# Reading a Helical Binding Site, One Replacement at a Time

The binder in this tutorial covers a mostly helical surface of the target, a HEAT repeat domain-containing protein from Actinomadura. Greasy side chains fill much of that surface, with charged residues among and around them. The binder is a 75-residue minibinder that meets it mainly with two of its helices. No experiment has checked any of this: the structures and the effects of every replacement are model-based predictions.

Target sequence: MDTENEPGVALSRGRTWLLPLLERPRHEVEAEARACLGAGDPDVGDALRAVIDIGLNNWSDYWLSRAVAWMTDEEVLLFSKRLHTIALEGNGPQSLATQHAAKQRLKQLGLWPPHPN

Starting design: MSEFEEVLSYALALLRVLEERKEEVGEVQIYIVLFMISIKHMDKKSEEEKRELIEDFKESLEEMFGDVEIKEIFR

This is the structural model for those sequences.
Amino acid sequence: MDTENEPGVALSRGRTWLLPLLERPRHEVEAEARACLGAGDPDVGDALRAVIDIGLNNWSDYWLSRAVAWMTDEEVLLFSKRLHTIALEGNGPQSLATQHAAKQRLKQLGLWPPHPN
Amino acid sequence: MSEFEEVLSYALALLRVLEERKEEVGEVQIYIVLFMISIKHMDKKSEEEKRELIEDFKESLEEMFGDVEIKEIFR
Repeated sequence: MDTENEPGVALSRGRTWLLPLLERPRHEVEAEARACLGAGDPDVGDALRAVIDIGLNNWSDYWLSRAVAWMTDEEVLLFSKRLHTIALEGNGPQSLATQHAAKQRLKQLGLWPPHPN
Repeated sequence: MSEFEEVLSYALALLRVLEERKEEVGEVQIYIVLFMISIKHMDKKSEEEKRELIEDFKESLEEMFGDVEIKEIFR
């Protein structure tokens, strides 16, 4: 219901070949991509967020945990709704460790607990 | 010669056609670069997993640019 607003969803649909990127540190992947494409290209950032989105939409604790770790602080803000869901929902694929990781990302930015609404 | 070399050749051929037509090439360049970065880590994957990823990448390119005239590129 509230997942349709995530950045990069249209770009990420059906691109599971991007998942292996999540197995490398975010900063290495981003540095390699920008070295090949141009340091300031905003489309690179959008594509990297699409990688996160694919990981978040995969029914897999493994990919969820890697996607959570891949986010920059700015992206934690963008994906905060998804992170709250990961941290609070017991019926998803996420392990307790992944729930805790999502909570810690939110706490570091003052986004935990979620807004009452 | 490997399947990923064939897919990369196809992707580069698409990029050349789009450049010659002065069309938006940035998205294609980004996905080619990301795919190349993705396959650098494939030594931990089985051969079947590698093949599946390569086919998924090829299908993505064909879905996005399937009406591009590849014959122009390979002449």

In the starting model, the binder's second helix lays Ile30, Val33, Leu34 and Ile37 along target residues such as Leu18, Leu21, Ala33, Leu37 and Val44. The third helix brings Leu53, Asp56, Phe57 and Ser60 to the target's Thr16, Trp17 and Pro20. Each design below changes two binder residues and is compared with the running best, which at first is the starting design.

## 1. Positions 35 and 57

Two binder residues change: Phe35 to Ile in the second helix and Phe57 to Asp in the third. Both phenylalanines pack against the target's Trp17. Is this pair of replacements likely to strengthen binding?

Prediction: No, it probably weakens it. The running best stays as it was. The model gives no trustworthy placement for either new side chain. A plausible reason is that both aromatic partners of Trp17 are gone, one of them replaced by a charged group.

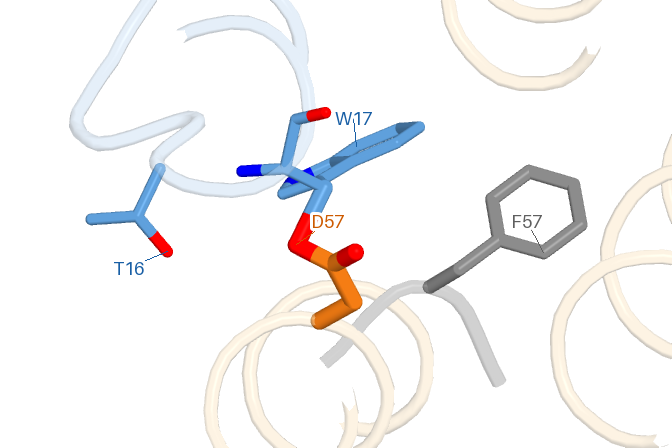
Phe57 to Asp in close-up, with the old side chain gray, the new one orange and the target's Thr16 and Trp17 blue. Dashes in these pictures mark polar contacts in a single prediction; only those that persist from model to model count as bonds in the text.

## 2. Positions 24 and 30

Glu24 to Gln sits in a binder loop and has no steady contact with the target. Ile30 to Phe is in the second helix, where Ile packs against the target's Leu37, Asp43 and Val44. Is the interaction with the target likely to be reinforced by the two together?

Prediction: No, likely undermined. The running best is kept. The new contacts cannot be read with confidence, but Phe is larger than Ile and may not fit the space Ile fills.

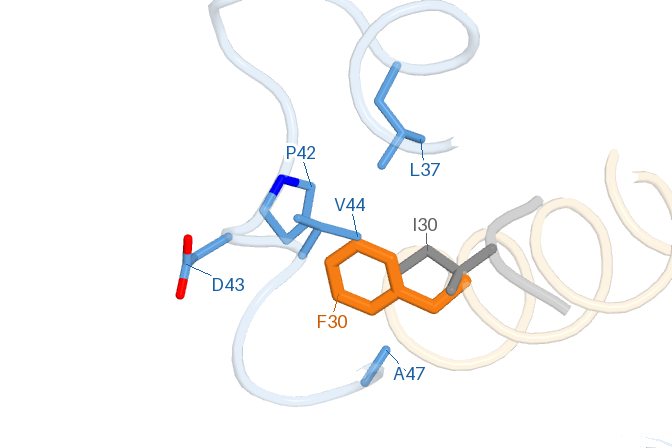
Ile30 to Phe, drawn with the target's Leu37, Pro42, Asp43, Val44 and Ala47.

## 3. Positions 34 and 37

Leu34 to Ile and Ile37 to Val both fall in the second helix. Leu34 packs against the target's Leu18 and Leu21; Ile37 reaches Leu21, Val29, Glu32 and Ala33. Would this variant bind the target better or worse than the running best?

Prediction: Worse than the reference, by a large margin, so the running best does not change. All the side chains involved are hydrophobic, so greasiness alone is not the issue. Shape may be: Ile branches differently from Leu, and Val is smaller than Ile. The modelled pose is too uncertain to show more.

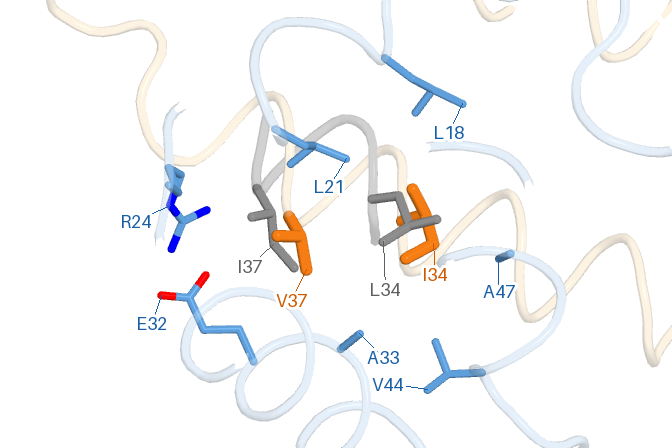
Ile37 to Val and Leu34 to Ile, with the target's Leu18, Leu21, Arg24, Glu32, Ala33, Val44 and Ala47.

## 4. Positions 33 and 56

Val33 to Ala trims a second-helix residue that packs against the target's Ala33, Cys36 and Leu37. Asp56 to Asn, in the third helix, exchanges a charged side chain for a neutral one of similar size; Asp56 hydrogen-bonds to the target's Thr16. Does the double variant outperform the running best at binding?

Prediction: Yes, it outperforms, and by a wide margin. This design becomes the running best. The side chain of Asn56 now hydrogen-bonds to the target's backbone at Gly14, Thr16 and Trp17, while binder Ala33 still packs against Cys36 and Leu37. The amide of Asn can both donate and accept hydrogen bonds, which probably suits exposed backbone, though the two replacements were not tested apart.

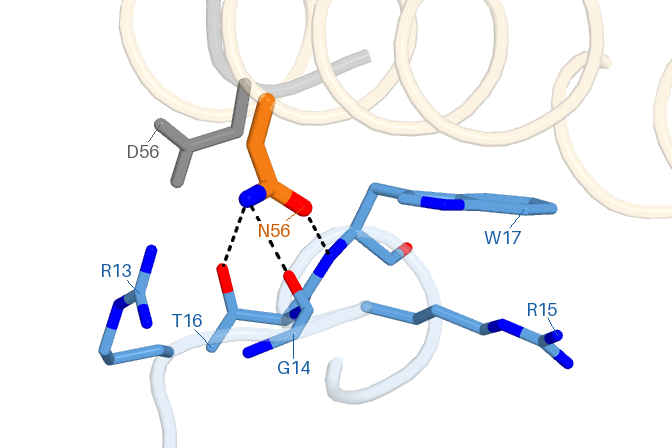
Asp56 to Asn beside the target's Arg13, Gly14, Arg15, Thr16 and Trp17.

## 5. Positions 30 and 53

Ile30 to Met and Leu53 to Met each put a flexible side chain in place of a branched one. Ile30 now packs against the target's Leu37, Pro42 and Val44, and Leu53 against Trp17 and Pro20. Would the pair disrupt binding to the target?

Prediction: Yes, binding is disrupted, and severely. The running best remains in place. Met53 keeps both of its partners, whereas Met30 holds Pro42, picks up Ala47 and loses Leu37 and Val44. The flexibility of Met may carry a cost here, but the contacts alone hardly account for so large a drop.

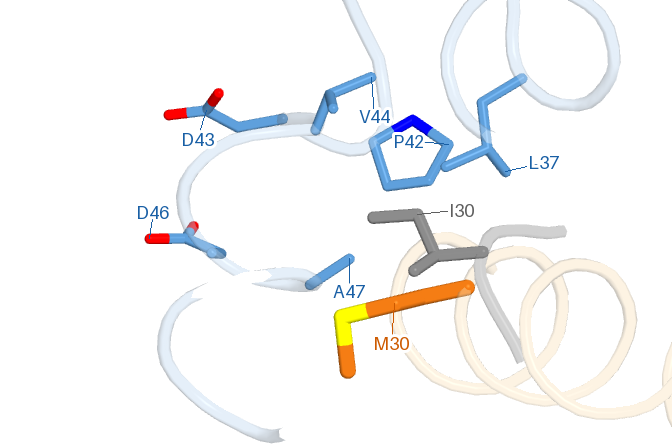
Ile30 to Met, with the target's Leu37, Pro42, Asp43, Val44, Asp46 and Ala47.

## 6. Positions 29 and 40

Gln29 to Leu and Lys40 to Leu both make the second helix greasier. Gln29 only grazes the target's Leu37 and Pro42, and Lys40 lies lightly against the acidic Glu32. Is this design likely to strengthen binding?

Prediction: No, it probably weakens it. The running best carries on. Leu29 makes only slight contact, with Leu37 and Asp41, and Leu40 has no steady contact at all. One likely factor is the loss of a positive charge near the target's Glu32.

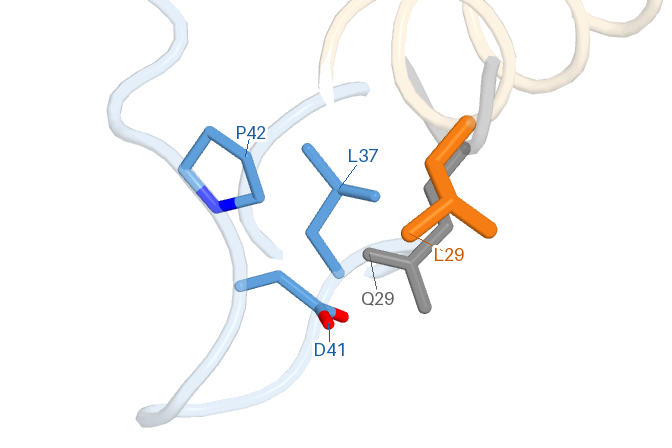
Gln29 to Leu, with the target's Leu37, Asp41 and Pro42.

## 7. Positions 45 and 60

Lys45 to Tyr is in the loop between the second and third helices, where Lys forms a salt bridge with the target's Glu23. Ser60 to Thr adds a methyl group to a third-helix residue that hydrogen-bonds to the target's Trp17. Is the interaction with the target likely to be reinforced by these replacements?

Prediction: Yes, likely reinforced. The design becomes the running best. Tyr45 gives up the salt bridge but hydrogen-bonds to Glu23 and packs against Pro20; Thr60 keeps its hydrogen bond and adds packing on Arg15. Tyr can combine an aromatic face with a polar hydroxyl, which may be why it suits a spot beside both a proline and an acid.

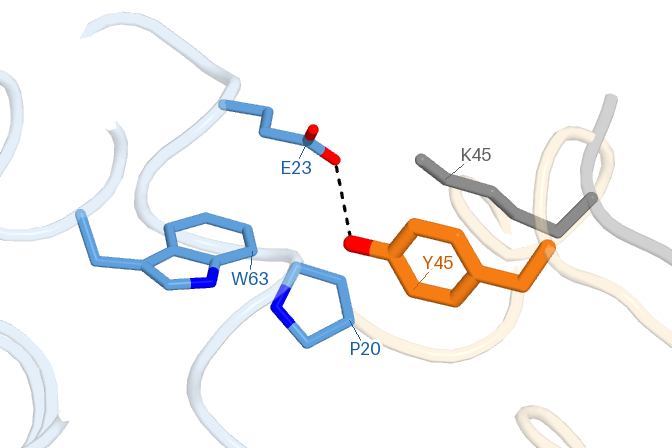
Lys45 to Tyr, with the target's Pro20, Glu23 and Trp63.

## 8. Positions 53 and 57

Leu53 to Lys and Phe57 to Tyr alter two third-helix residues. Leu53 packs against the target's Thr16, Trp17 and Pro20, and Phe57 against Trp17. Would the variant bind the target better or worse than the running best?

Prediction: Worse than the reference, and far so; the running best holds. No dependable contacts can be given for the new residues. Lys probably brings a charge to a place where Leu was packing against largely nonpolar surface.

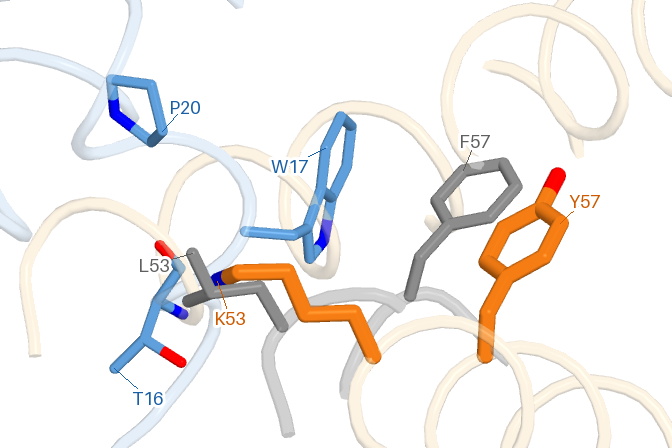
Leu53 to Lys and Phe57 to Tyr, the variant laid onto the earlier design's pose, with the target's Thr16, Trp17 and Pro20.

## 9. Positions 57 and 60

Phe57 to Thr removes an aromatic ring that packs against the target's Trp17. Thr60 to Ile removes a hydroxyl from a residue that packs on Arg15 and hydrogen-bonds to Trp17. Does this design outperform the running best at binding?

Prediction: No, it underperforms by a large margin, and the running best is retained. The binder shifts on the target, and neither new residue keeps a steady contact. Binder Tyr31 also loses Arg15 and Trp17, while new contacts from Tyr10, Glu27 and His41 do not seem to compensate. Losing the ring and the hydroxyl together probably loosens the hold on Trp17.

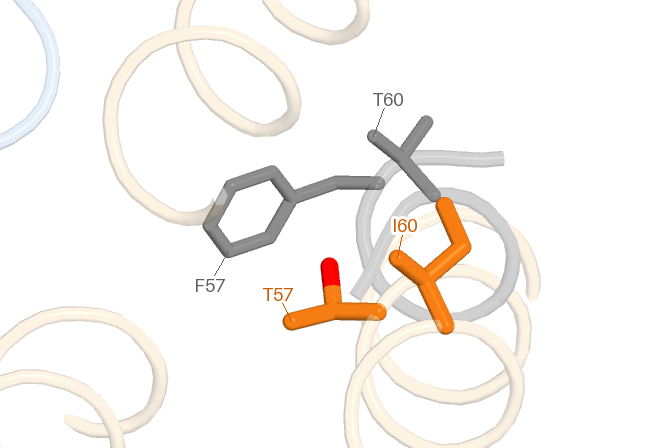
Thr60 to Ile and Phe57 to Thr, the old binder laid onto the new pose, where no target residue is close enough to be drawn.

## 10. Positions 30 and 34

Ile30 to Met returns, now with Leu34 to Trp. Ile30 packs against the target's Leu37, Pro42 and Val44; Leu34 touches Trp17, Leu18, Leu21 and Ala47. Would the pair disrupt binding to the target?

Prediction: Yes, binding is disrupted, again severely, and the running best is unchanged. The model does not settle on a reliable arrangement. Trp is much bulkier than Leu and may be too large for a site enclosed by four target residues.

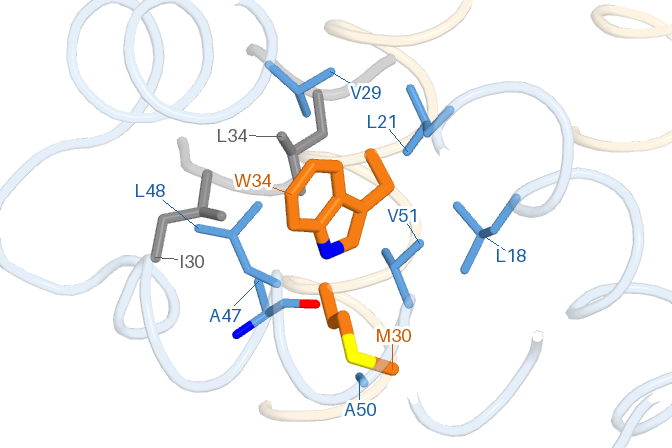
Leu34 to Trp and Ile30 to Met, with the target's Leu18, Leu21, Val29, Ala47, Leu48, Ala50 and Val51.

## 11. Positions 57 and 64

Phe57 to Met swaps the ring on the target's Trp17 for a flexible hydrophobic chain. Met64 to Gly, further along the third helix, removes a side chain that only brushes Arg15. Is this design likely to strengthen binding?

Prediction: No, probably neutral. The running best is not replaced. Met57 still packs against Trp17, although binder Leu34 loses Leu18 and binder Leu53 loses Pro20. Met is large and hydrophobic, so it can plausibly stand in for Phe here.

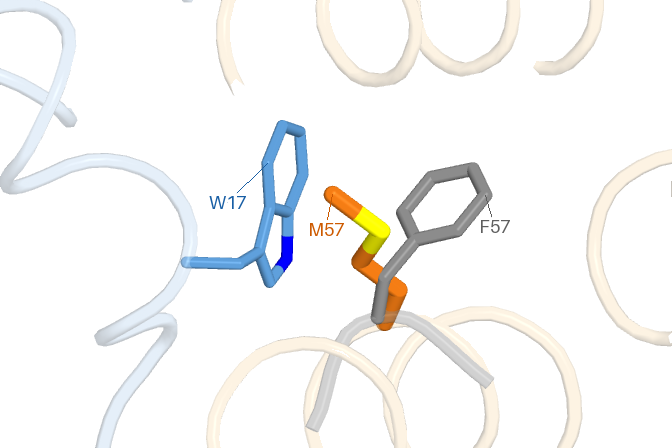
Phe57 to Met against the target's Trp17.

## 12. Positions 33 and 52

Ala33 to Gly takes away the small side chain that packs against the target's Cys36. Glu52 to Asn is in the third helix and has no steady target contact. Is the interaction with the target likely to be reinforced by this pair?

Prediction: No, likely undermined, and the running best stands. Gly33 merely skims Leu37, and Asn52 remains out of contact. Gly has no side chain to pack and tends to loosen a helix, either of which could contribute.

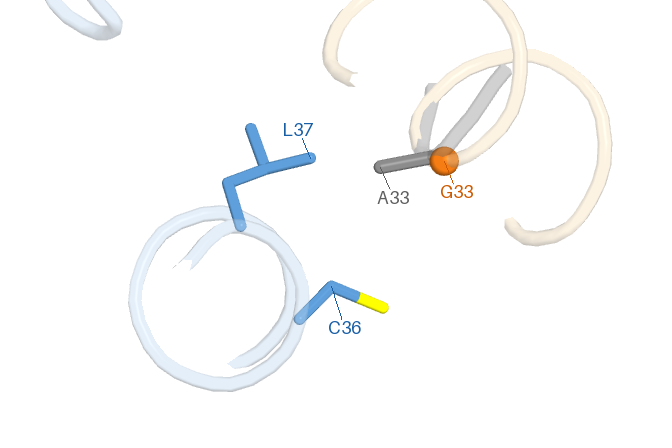
Ala33 to Gly on the binder, with the target's Cys36 and Leu37.

## 13. Positions 34 and 44

Leu34 to Ala shortens a residue that packs against the target's Trp17, Leu18, Leu21 and Ala47. Lys44 to Met, in the loop, replaces the partner in a salt bridge with Glu23. Would the variant bind the target better or worse than the running best?

Prediction: Worse than the reference, by a wide margin; the running best survives. The new contacts are not clear enough to describe. The design gives up both hydrophobic bulk and a favorable charge, and the two losses cannot be separated.

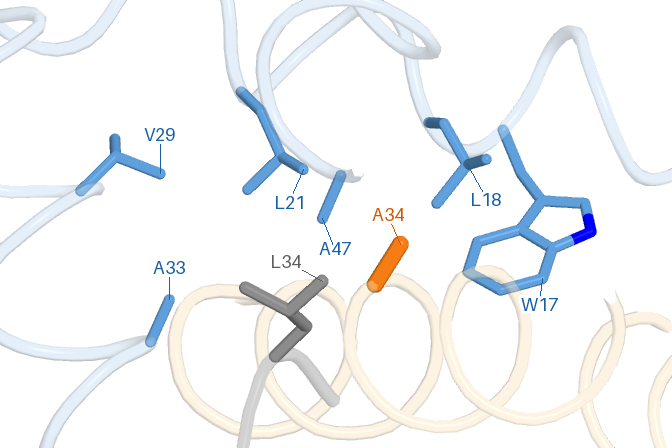
Leu34 to Ala, with the target's Trp17, Leu18, Leu21, Val29, Ala33 and Ala47.

## 14. Positions 35 and 37

Phe35 to Ile removes an aromatic partner of the target's Trp17. Ile37 to Tyr enlarges a residue that packs against Leu21, Glu32 and Ala33. Does this design outperform the running best at binding?

Prediction: No, it underperforms badly, so the running best is kept. Neither side chain can be placed with confidence. Tyr is larger and more polar than Ile, which may make it a poor match for the space at position 37.

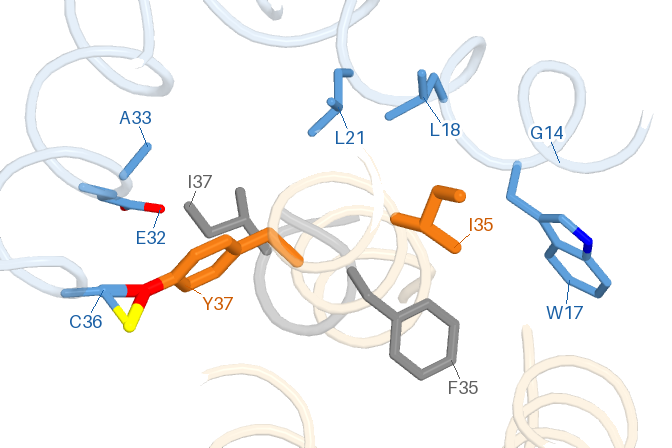
Ile37 to Tyr and Phe35 to Ile, with the target's Gly14, Trp17, Leu18, Leu21, Glu32, Ala33 and Cys36.

## 15. Positions 26 and 41

Gly26 to Glu gives a side chain to a second-helix position that only grazes the target's Pro42. His41 to Gln changes a residue that packs against Pro20 and Arg24. Would the two replacements disrupt binding to the target?

Prediction: No, they enhance binding, and the design becomes the running best. Glu26 now packs against Pro42, and Gln41 keeps both of its partners. Some contacts made by binder Ile30, Ala33 and Leu34 are lost, so the gain is not uniform. The likeliest contribution is the added side chain at position 26, where Gly had none to offer.

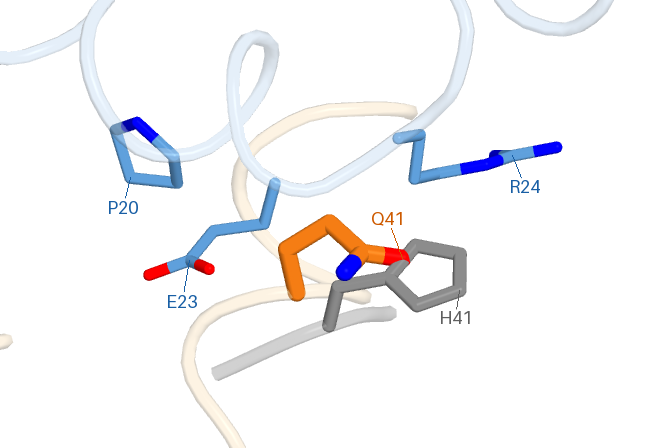
His41 to Gln, with the target's Pro20, Glu23 and Arg24.

## 16. Positions 38 and 68

Ser38 to Val changes a second-helix residue whose side chain hydrogen-bonds to the backbone of the target's Trp17, and which also packs on Leu21. Val68 to Ala lies in a loop without steady target contact. Is this design likely to strengthen binding?

Prediction: No, it probably weakens it, and the running best stays. Val38 packs against Trp17, Pro20 and Leu21, yet its side chain cannot hydrogen-bond. That lost bond probably matters more than the added packing.

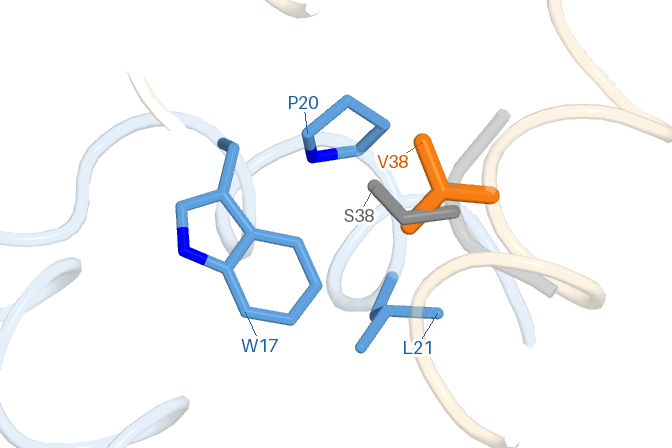
Ser38 to Val, with the target's Trp17, Pro20 and Leu21.

## What this target wants from a binder

The overall best is the design from trial 15, predicted to be far better than the start. It carries Glu26, Ala33, Gln41, Tyr45, Asn56 and Thr60.

Final design: MSEFEEVLSYALALLRVLEERKEEVEEVQIYIALFMISIKQMDKYSEEEKRELIENFKETLEEMFGDVEIKEIFR

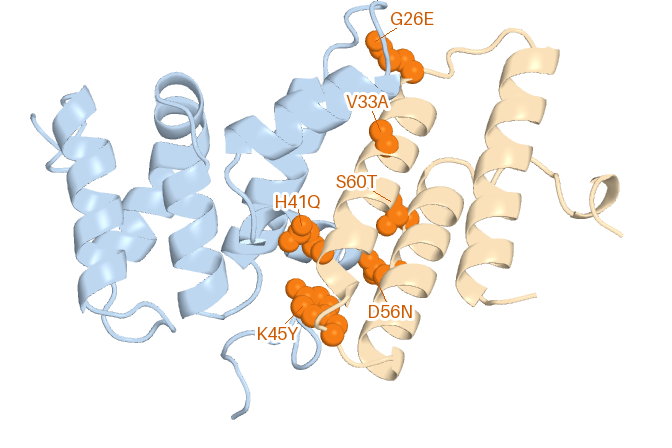
The whole final complex, with the target pale blue, the binder pale orange and the side chains that differ from the start shown as orange spheres.

The predictions favor a hydrophobic core on the second helix: Ile30, Leu34 and Ile37. Every replacement tried there came out worse, whether larger or smaller, though always alongside another change. Position 33 seems to want something small: Ala was part of a large gain, while Gly was part of a loss.

The target's Trp17 is the centerpiece. Phe35 and Phe57 cover it, and position 57 appears to tolerate Met but not Asp or Thr; Tyr there also failed, but beside a disruptive partner. Leu53 is best left hydrophobic, and even Met accompanied a large loss.

Polar side chains earn their place where they meet a partner. Ser38 and Asn56 hydrogen-bond to the target's backbone, Thr60 hydrogen-bonds to Trp17, and Tyr45 joins Pro20 to Glu23. Lys40 puts a positive charge opposite Glu32. At the edge, Glu26 and Gln41 look suitable beside Pro42 and beside Pro20 with Arg24.

What to avoid, then, is charge against Trp17, resizing the core residues, and trading a bonded polar group for grease. Because replacements came in pairs, these remain leanings rather than rules.